User: My target is RamA, a DNA-binding transcriptional regulator from Pantoea coffeiphila, and my binder is a nanobody. Where do they meet?

Target sequence: MDFQQETVDDILPWIDEHIGLPLHIQDVAARSGYSKWYFQRLFRQRMNQTLGSYIRERRLYYASQDLALTELTVLDIALRYGFESQQSFTRLFTRYFKAPPARWRRTQR

Starting nanobody: QVQLVESGGGLAKPGGSLRLSCVATGTIGIILVMGWYRQAPGKDRELVAEILSNGRTNYADSVKGRFTISRDDAKNAVYLQMSDLKSEDTAVYYCNIFERPDPSNPFNLAIYWGQGTRVTVSS

Modelled complex:
């Protein structure tokens, strides 16, 4: 594994640890020591998806697990995983899961 | 759609070992995460271990060093090797997958759960 692949792999746990914070692409790239543009190219090469798409899917993954497994409100879950509002979370979740979070939650119970 | 079939549960003595298996069948897209959760009587279901498509693993603190998750993408299978079993490991273990059902549509995500396999650790 070359140094560039190691750098991408080393950042993945850091992304998970910071998934609930404002996690902008420039912040992730700054962690890598590469420019924003170059790091995103490395990430796409290593992960076969964009950095933004990866972060979005990780947030949706964690949110879907909390919806299924906890009694946290939709607002609490949205804020826990770095969405700016319940509205933005609901729109994105519905786009991906084809149902609003509260309705989707009920199908998991 | 997707069906998950768990196997390998059963009765074990403290200090013993079990290997759980889960196979996904049906129309399967890109599996992003495979994992094992467990639910003890009267408790919430909790993450035990997960493994991402890139091989990265995450474990609950309570099982680190004792359990090992692995996946076989050719069989769409995930395994949990459980060693040094303790009475507090007694639970129903559930297989879980997180997938992109249509590889050409990134805005399509789905979660599937297995029916569960019981693990009992007692003297």
């Amino acid at each position: 594994m070359d140094f560039q692949q190691e750098t991408v792999d080393d950042i993945l746990p850091w992304i998970d640890e910071h998934i609930g914070l404002p996690l902008h692409i420039q912040d992730v790239a700054a962690r890598s020591g590469y420019s924003k543009w170059y790091f995103q190219r490395l990430f796409r090469q290593r992960m076969n998806q964009t950095l933004g798409s990866y972060i979005r899917e990780r947030r949706l993954y964690y949110a879907s697990q909390d919806l299924a497994l906890t009694e946290l409100t939709v607002l609490d879950i949205a804020l826990r995983y770095g969405f700016e509002s319940q509205q933005s979370f609901t729109r994105l979740f519905t786009r991906y899961f084809k149902a609003p979070p509260a309705r989707w939650r009920r199908t998991q119970r | 759609q997707v069906q998950l079939v768990e196997s390998g549960g059963g009765l074990a003595k403290p200090g013993g070992s079990l290997r759980l298996s889960c196979v996904a069948t049906g129309t399967i897209g890109i599996i992003l995460v495979m994992g094992w959760y467990r639910q003890a009587p009267g408790k919430d279901r909790e993450l035990v271990a997960e493994i991402l498509s890139n091989g990265r693993t995450n474990y609950a603190d309570s099982v680190k060093g004792r359990f090992t998750i692995s996946r076989d993408d050719a069989k769409n299978a995930v395994y949990l090797q459980m060693s040094d079993l303790k009475s507090e490991d007694t639970a129903v273990y559930y297989c879980n997958i997180f997938e992109r059902p249509d590889p050409s549509n990134p805005f399509n995500l789905a979660i599937y759960w297995g029916q569960g396999t019981r693990v009992t650790v007692s003297s």

Reply: The site is mostly helical, taking in the target's Leu12 to Asp16, Glu57 to Leu69, Arg95 to Lys98, and Trp104. The nanobody meets it with its three CDR loops and part of its framework. Numbering is sequential along each chain, with no antibody scheme. Structures and outcomes here all come from prediction, with nothing measured in a lab.

User: With the starting nanobody as parent, what about Asn54 to Leu in CDR2 and Asn96 to Asp in CDR3?

Reply: Predicted binding is greatly reduced, and no reliable pose emerges. The binder's Asn54 only grazes the target's Leu12 and Met47, while its Asn96 hydrogen-bonds to the target's Gln65. Aspartate adds a charge and cannot donate a hydrogen bond, which may matter, but either substitution could be responsible.

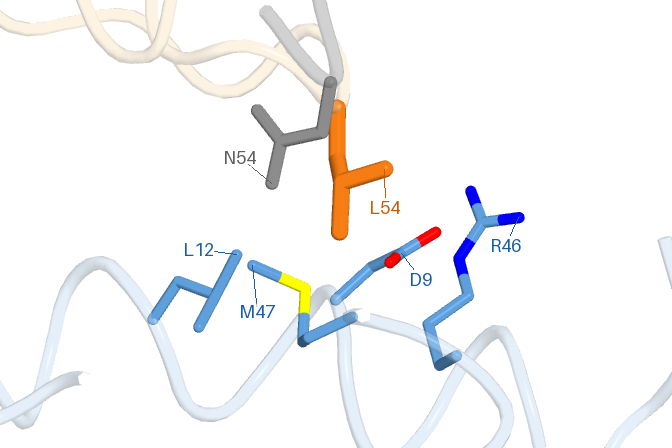
Asn54 to Leu near the target's Leu12 and Met47, with the old side chain gray, the new one orange and target residues blue. The close-ups each come from a single predicted structure, whose polar contacts are dashed; the text follows the consensus of the predictions, so the two can differ.

User: And Asn54 to Ser, with Phe98 to Val and Arg100 to Gln in CDR3?

Reply: This variant is predicted to weaken binding sharply and cannot be placed with confidence. In the parent, Phe98 packs against the target's Tyr61 and Phe97, and Arg100 forms a salt bridge with its Glu57. Valine lacks the ring and glutamine the charge, so both contacts are plausibly at risk.

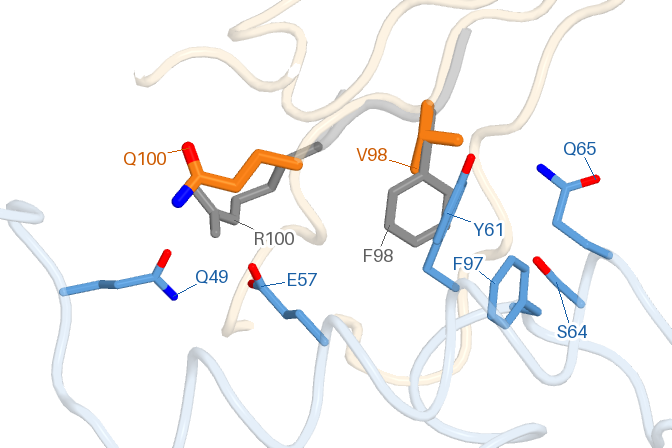
Phe98 to Val and Arg100 to Gln, overlaid on the parent's pose near the target's Glu57, Tyr61 and Phe97.

User: What about Leu52 to Trp in CDR2, with Phe98 to Ile and Ile111 to Tyr in CDR3?

Reply: Predicted affinity is much lower, again without a dependable pose. The parent's Leu52 rests on the target's Arg58, and Ile111 on its Trp104. Larger rings may crowd those spots, while position 98 again loses its aromatic surface.

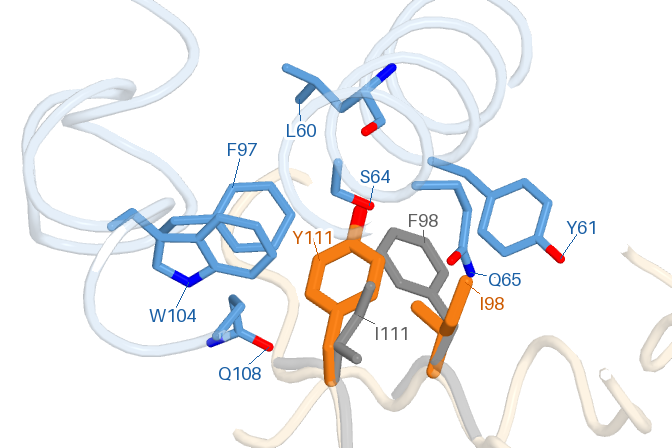
Ile111 to Tyr and Phe98 to Ile, overlaid on the parent's pose beside the target's Tyr61, Phe97 and Trp104.

User: How about Val33 to Gln in CDR1, Glu50 to Ile in CDR2 and Phe107 to Asp in CDR3?

Reply: Together they are predicted to impair binding. Gln33 adds hydrogen bonds to the target's Arg58 and Tyr61, and Asp107 adds a salt bridge to its Arg95 and a hydrogen bond to its Tyr96. However, Ile50 gives up glutamate's bonds to Arg58 and Tyr61, and the binder's Arg56 trades the target's Leu12 and Asp16 for Asp10. The new polar contacts apparently fail to repay the losses.

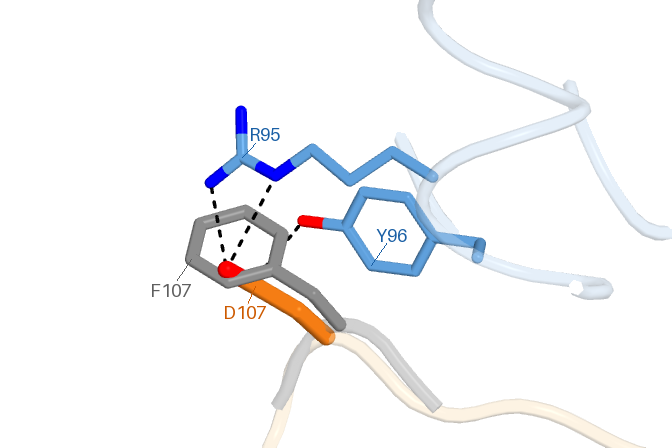
Phe107 to Asp beside the target's Arg95 and Tyr96.

User: And Val33 to Thr with Phe107 to Leu?

Reply: The pair is predicted to be deleterious. Threonine, valine's polar lookalike, barely reaches the target's Tyr61, where valine packs. Leu107 still lies against the target's Arg95 and Tyr96 but loses the backbone hydrogen bond to its Lys98. The binder's Asn96 also lets go of the target's Gln65, suggesting a looser fit overall.

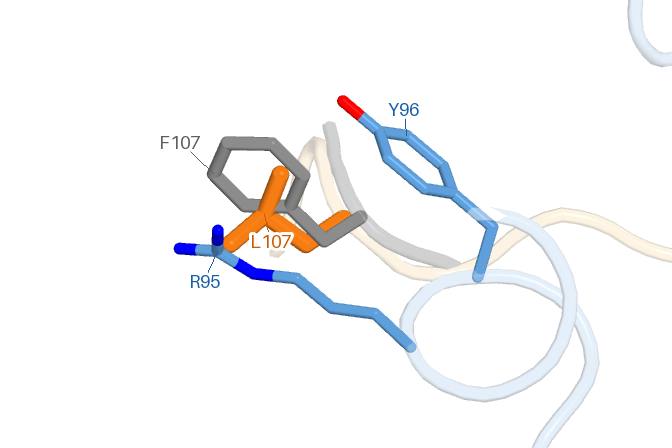
Phe107 to Leu next to the target's Arg95 and Tyr96.

User: What happens with Glu50 to Leu, Arg100 to Lys and, also in CDR3, Asn108 to Phe?

Reply: Predicted binding is far weaker, and the pose is uncertain. Leucine cannot reproduce Glu50's polar bonds to the target's Arg58 and Tyr61. Lysine keeps arginine's charge with a different geometry, and phenylalanine adds bulk where Asn108 just brushes the target's Tyr96 and Lys98. Their effects cannot be separated.

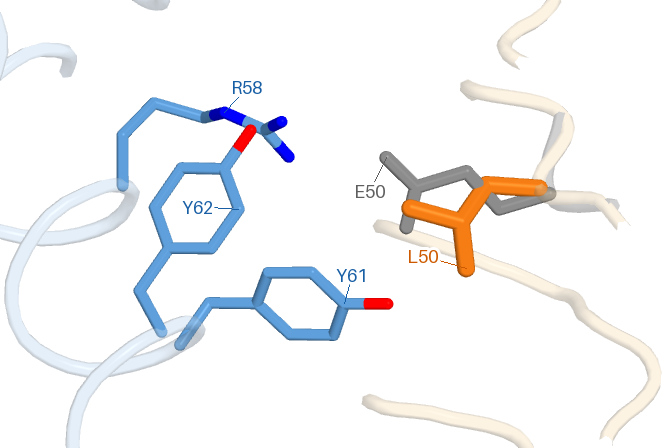
Glu50 to Leu, overlaid on the parent's pose near the target's Arg58, Tyr61 and Tyr62.

User: What about Leu32 to Phe in CDR1 with Arg100 to Leu?

Reply: This is predicted to be strongly deleterious, with no trustworthy placement. Both parent residues lie by the target's Glu57, Leu32 loosely and Arg100 through its salt bridge. Two hydrophobic side chains may leave that carboxylate poorly satisfied.

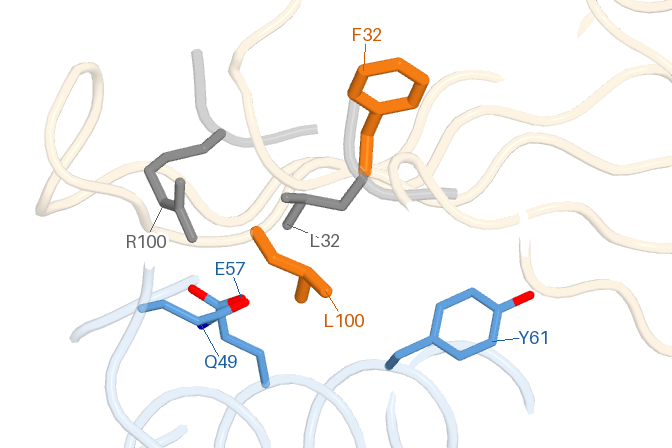
Arg100 to Leu and Leu32 to Phe, overlaid on the parent's pose near the target's Gln49, Glu57 and Tyr61.

User: And Asn54 to Asp, Arg100 to Lys and Phe107 to Leu?

Reply: Predicted affinity drops steeply, leaving no firm pose to inspect. The variant adds a charge near the target's Leu12, alters the partner of its Glu57 and removes the ring against its Arg95 and Tyr96. The last two substitutions appear in earlier weakened variants, but never alone.

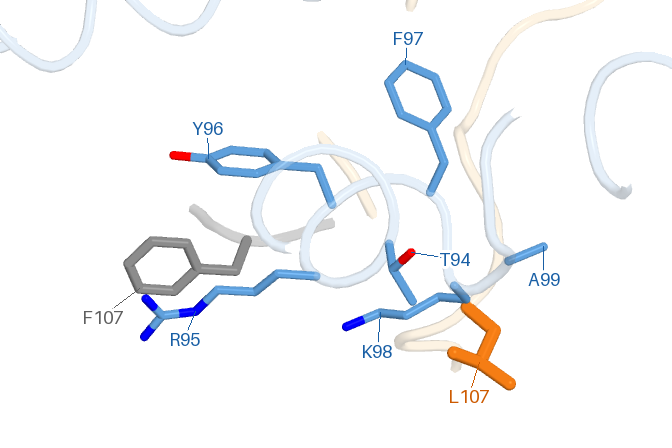
Phe107 to Leu, overlaid on the parent's pose beside the target's Arg95, Tyr96 and Lys98.

User: How about Asn54 to Gly with Phe107 to Tyr?

Reply: This variant is predicted to strengthen binding and becomes the parent. Tyr107 keeps phenylalanine's packing on the target's Arg95 and Tyr96 and the backbone bond to its Lys98. Gly54 makes no lasting contact, but the binder's nearby Arg56 gains a hydrogen bond to the target's Tyr54. Glycine's flexibility may let CDR2 settle, though either substitution could supply the gain.

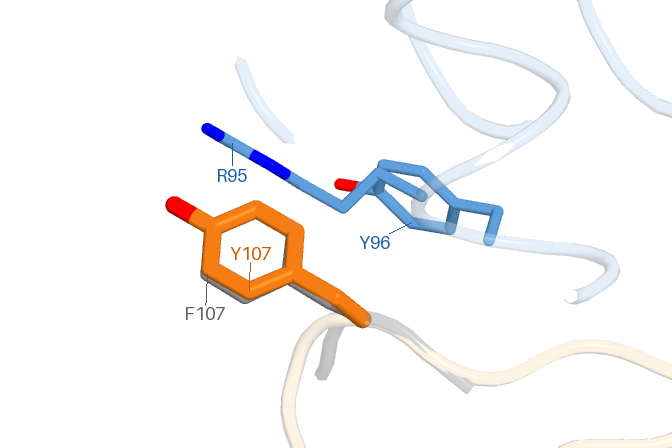
Phe107 to Tyr beside the target's Arg95 and Tyr96.

User: What about Leu109 to Phe and Ile111 to Leu, both in CDR3?

Reply: Predicted binding is improved, and both are carried forward. Phe109 retains leucine's packing on the target's Leu60, Tyr96 and Phe97, along with the backbone hydrogen bond to Tyr96, and now also reaches its Glu57. Leu111 stays on the target's Trp104, while the binder's Glu50 stops packing on Tyr61. The ring may fill this largely hydrophobic patch better, but its contribution is not isolated.

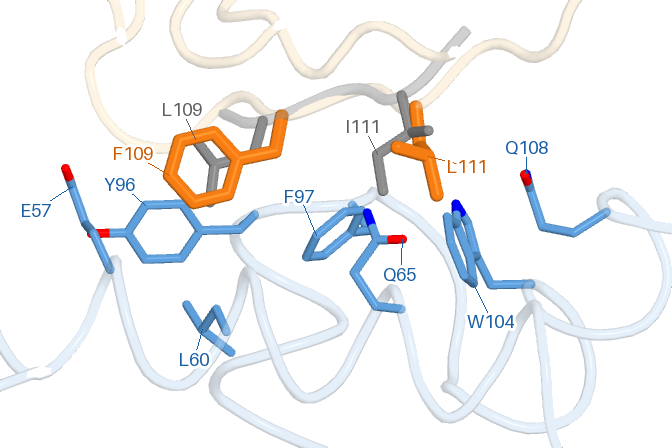
Leu109 to Phe and Ile111 to Leu among the target's Leu60, Tyr96, Phe97 and Trp104.

User: And Tyr107 to Phe with Phe109 to Ile?

Reply: They are predicted to impair binding severely. Phe107 keeps tyrosine's contacts, and Ile109 loses only the reach to the target's Glu57. So small a change does not explain so large a drop, although isoleucine's branching near the backbone may fit poorly.

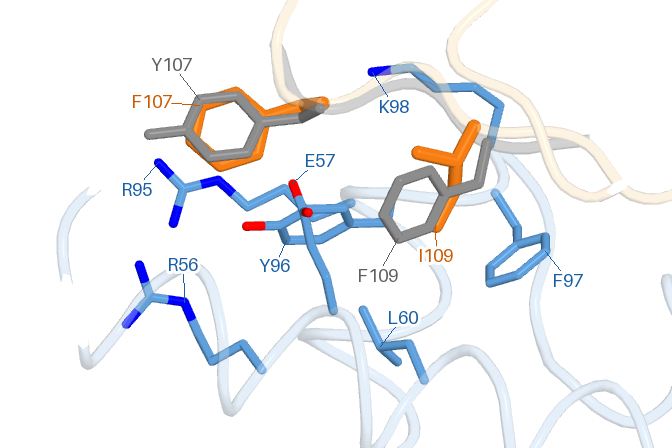
Phe109 to Ile and Tyr107 to Phe near the target's Glu57, Leu60, Arg95 and Tyr96.

User: What does Val33 to Gly with Tyr107 to Asn do?

Reply: Predicted affinity is far lower. Gly33 loses contact with the target's Tyr61. Asn107 keeps tyrosine's contacts and adds a hydrogen bond to the target's Tyr96, while the binder's Tyr37 and Glu50 recover bonds to Tyr61 and Arg58 respectively. The smaller side chains probably bury less surface, which polar contacts may not make up for.

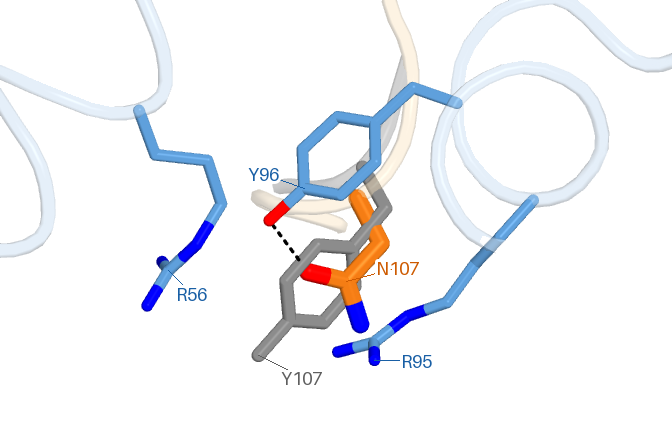
Tyr107 to Asn next to the target's Arg95 and Tyr96.

User: How about Leu32 to Ser, Leu52 to Thr and Asn108 to Ser?

Reply: Predicted binding is reduced. Ser32 gains a hydrogen bond to the target's Glu57, but the binder's Arg100 loses its salt bridge there. Thr52 drops leucine's faint contact with the target's Arg58, and Ser108 drops asparagine's with its Lys98. These modest shifts leave the cause unclear.

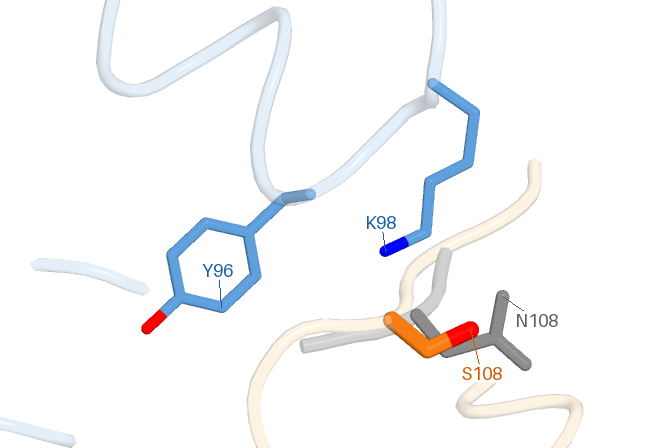
Asn108 to Ser near the target's Tyr96 and Lys98.

User: And Leu52 to Phe with Phe109 to Ile?

Reply: A large loss of binding is predicted, with no credible pose. Position 52 gains bulk beside the target's Arg58, and position 109 loses its ring against the target's Leu60, Tyr96 and Phe97. Ile109 again accompanies a steep drop, which makes it a suspect without clearing Phe52.

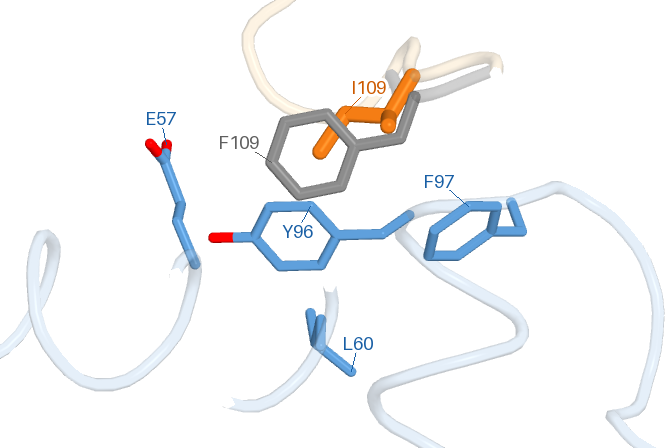
Phe109 to Ile among the target's Glu57, Leu60, Tyr96 and Phe97.

User: What about Val33 to Ser, Phe98 to Val and Leu111 to Met?

Reply: This variant is predicted to weaken binding greatly, and its placement is unreliable. The parent's Val33 and Phe98 both pack on the target's Tyr61, so shrinking both probably leaves that ring poorly covered. Methionine's effect at the target's Trp104 is unknown.

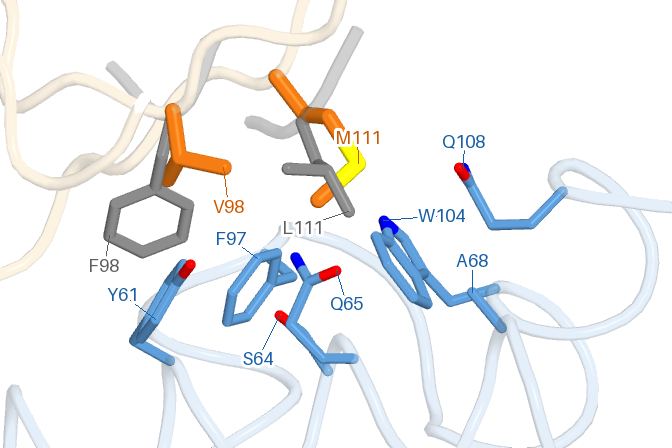
Leu111 to Met and Phe98 to Val near the target's Tyr61, Phe97 and Trp104.

User: And Arg100 to His with Pro106 to Asn in CDR3?

Reply: The pair is predicted to be about neutral, so the parent stays. His100 loses the salt bridge to the target's Glu57, while Asn106, like proline, hardly touches the target. The binder's Leu32 now packs on Glu57, and its Leu111 on the target's Ser64, perhaps compensating. The salt bridge therefore looks dispensable in this setting.

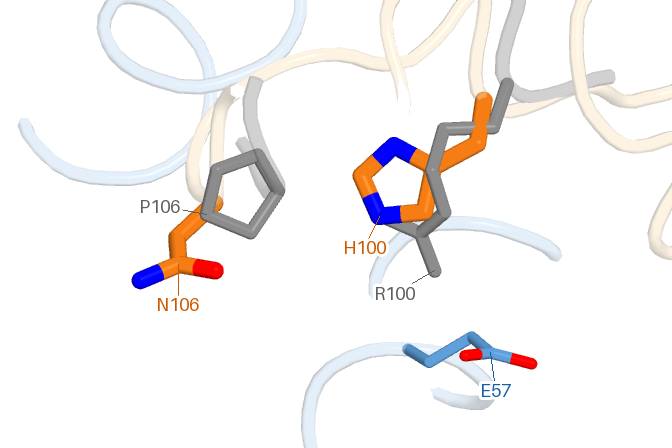
Pro106 to Asn and Arg100 to His near the target's Glu57.

User: How about Ile30 to Arg in CDR1, with Leu32 to Ser and Leu52 to Thr?

Reply: Predicted affinity is higher, making this the new parent. Ser32 hydrogen-bonds to the target's Glu57, where leucine has no stable contact, and Thr52 grazes its Arg58 much as leucine does. The binder's Arg100 keeps its salt bridge, packs on Glu57 and gains a hydrogen bond to the target's Gln49, and Glu50 packs on Tyr61 again.

Ser32 and Thr52 also appear in the weakened Ser108 variant, so the difference lies in adding Arg30, keeping Asn108, or both. Like isoleucine, Arg30 has no steady target contact, so any benefit is presumably indirect.

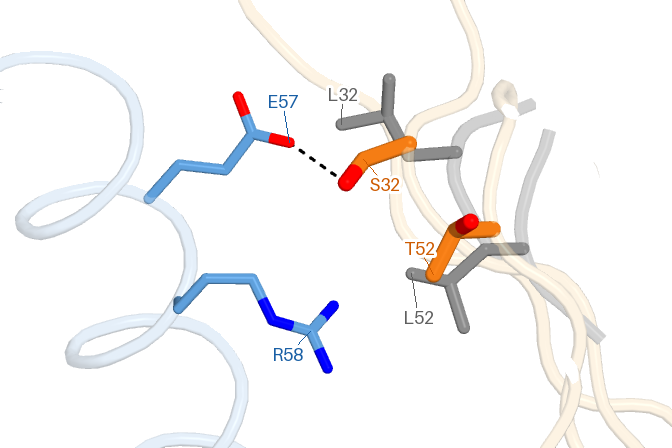
Leu32 to Ser and Leu52 to Thr beside the target's Glu57 and Arg58.

User: And Val33 to Ala, Phe98 to Met and Arg100 to Asn?

Reply: Predicted binding is much reduced, with no convincing pose. Alanine and methionine replace the side chains packed on the target's Tyr61, and asparagine is uncharged and probably too short to span its Gln49 and Glu57.

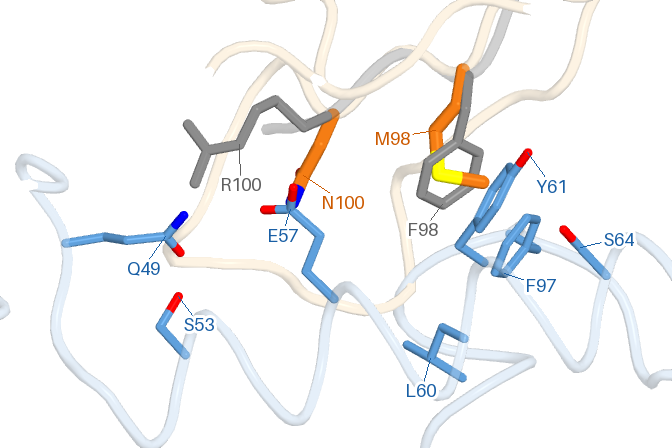
Phe98 to Met and Arg100 to Asn, overlaid on the parent's pose near the target's Gln49, Glu57, Tyr61 and Phe97.

User: Which design comes out best overall?

Reply: It is the one carrying Ile30 to Arg, Leu32 to Ser, Leu52 to Thr, Asn54 to Gly, Phe107 to Tyr, Leu109 to Phe and Ile111 to Leu. Its predicted binding is far stronger than the starting nanobody's, and its interface is modelled with confidence.

Final nanobody: QVQLVESGGGLAKPGGSLRLSCVATGTIGRISVMGWYRQAPGKDRELVAEITSGGRTNYADSVKGRFTISRDDAKNAVYLQMSDLKSEDTAVYYCNIFERPDPSNPYNFALYWGQGTRVTVSS

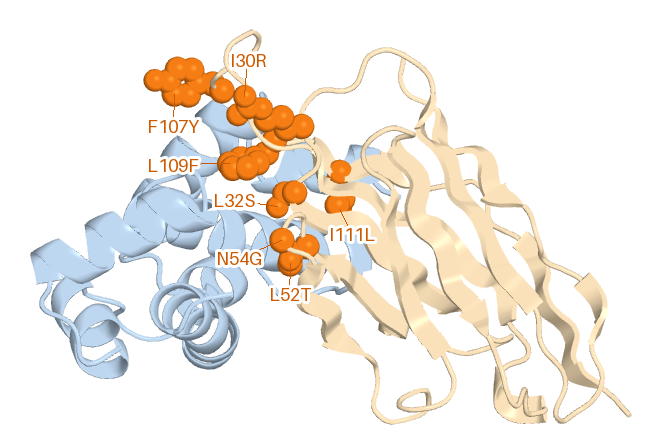
The whole final complex, with the target pale blue, the binder pale orange and side chains that differ from the start as orange spheres.

User: So what does this target want from a binder?

Reply: The predictions favor close hydrophobic packing on its aromatic residues. The binder's Val33 and Phe98 cover the target's Tyr61, and Phe109 sits against its Leu60, Tyr96 and Phe97. Tyr107 lies along the target's Arg95 and Tyr96, hydrogen-bonding to Arg95 in the final design, and aliphatic Leu111 meets its Trp104. The framework's Tyr37, Arg45 and Trp113, never varied, cover the target's Leu69.

Polar partners surround this core. The binder's Glu50 bonds to the target's Tyr61, its Asn96 to Gln65, its Ser32 and Arg100 to Glu57, and its Arg56 to Asp16 and Tyr54. Glycine is the favored residue at binder position 54.

The predictions argue against replacing Val33 or Phe98, and against hydrophobic residues at 50, large rings at 52, nonaromatic residues at 107 and isoleucine at 109. Every variant changes several positions, so these are patterns rather than isolated effects, but new hydrogen bonds do not appear to compensate for lost packing.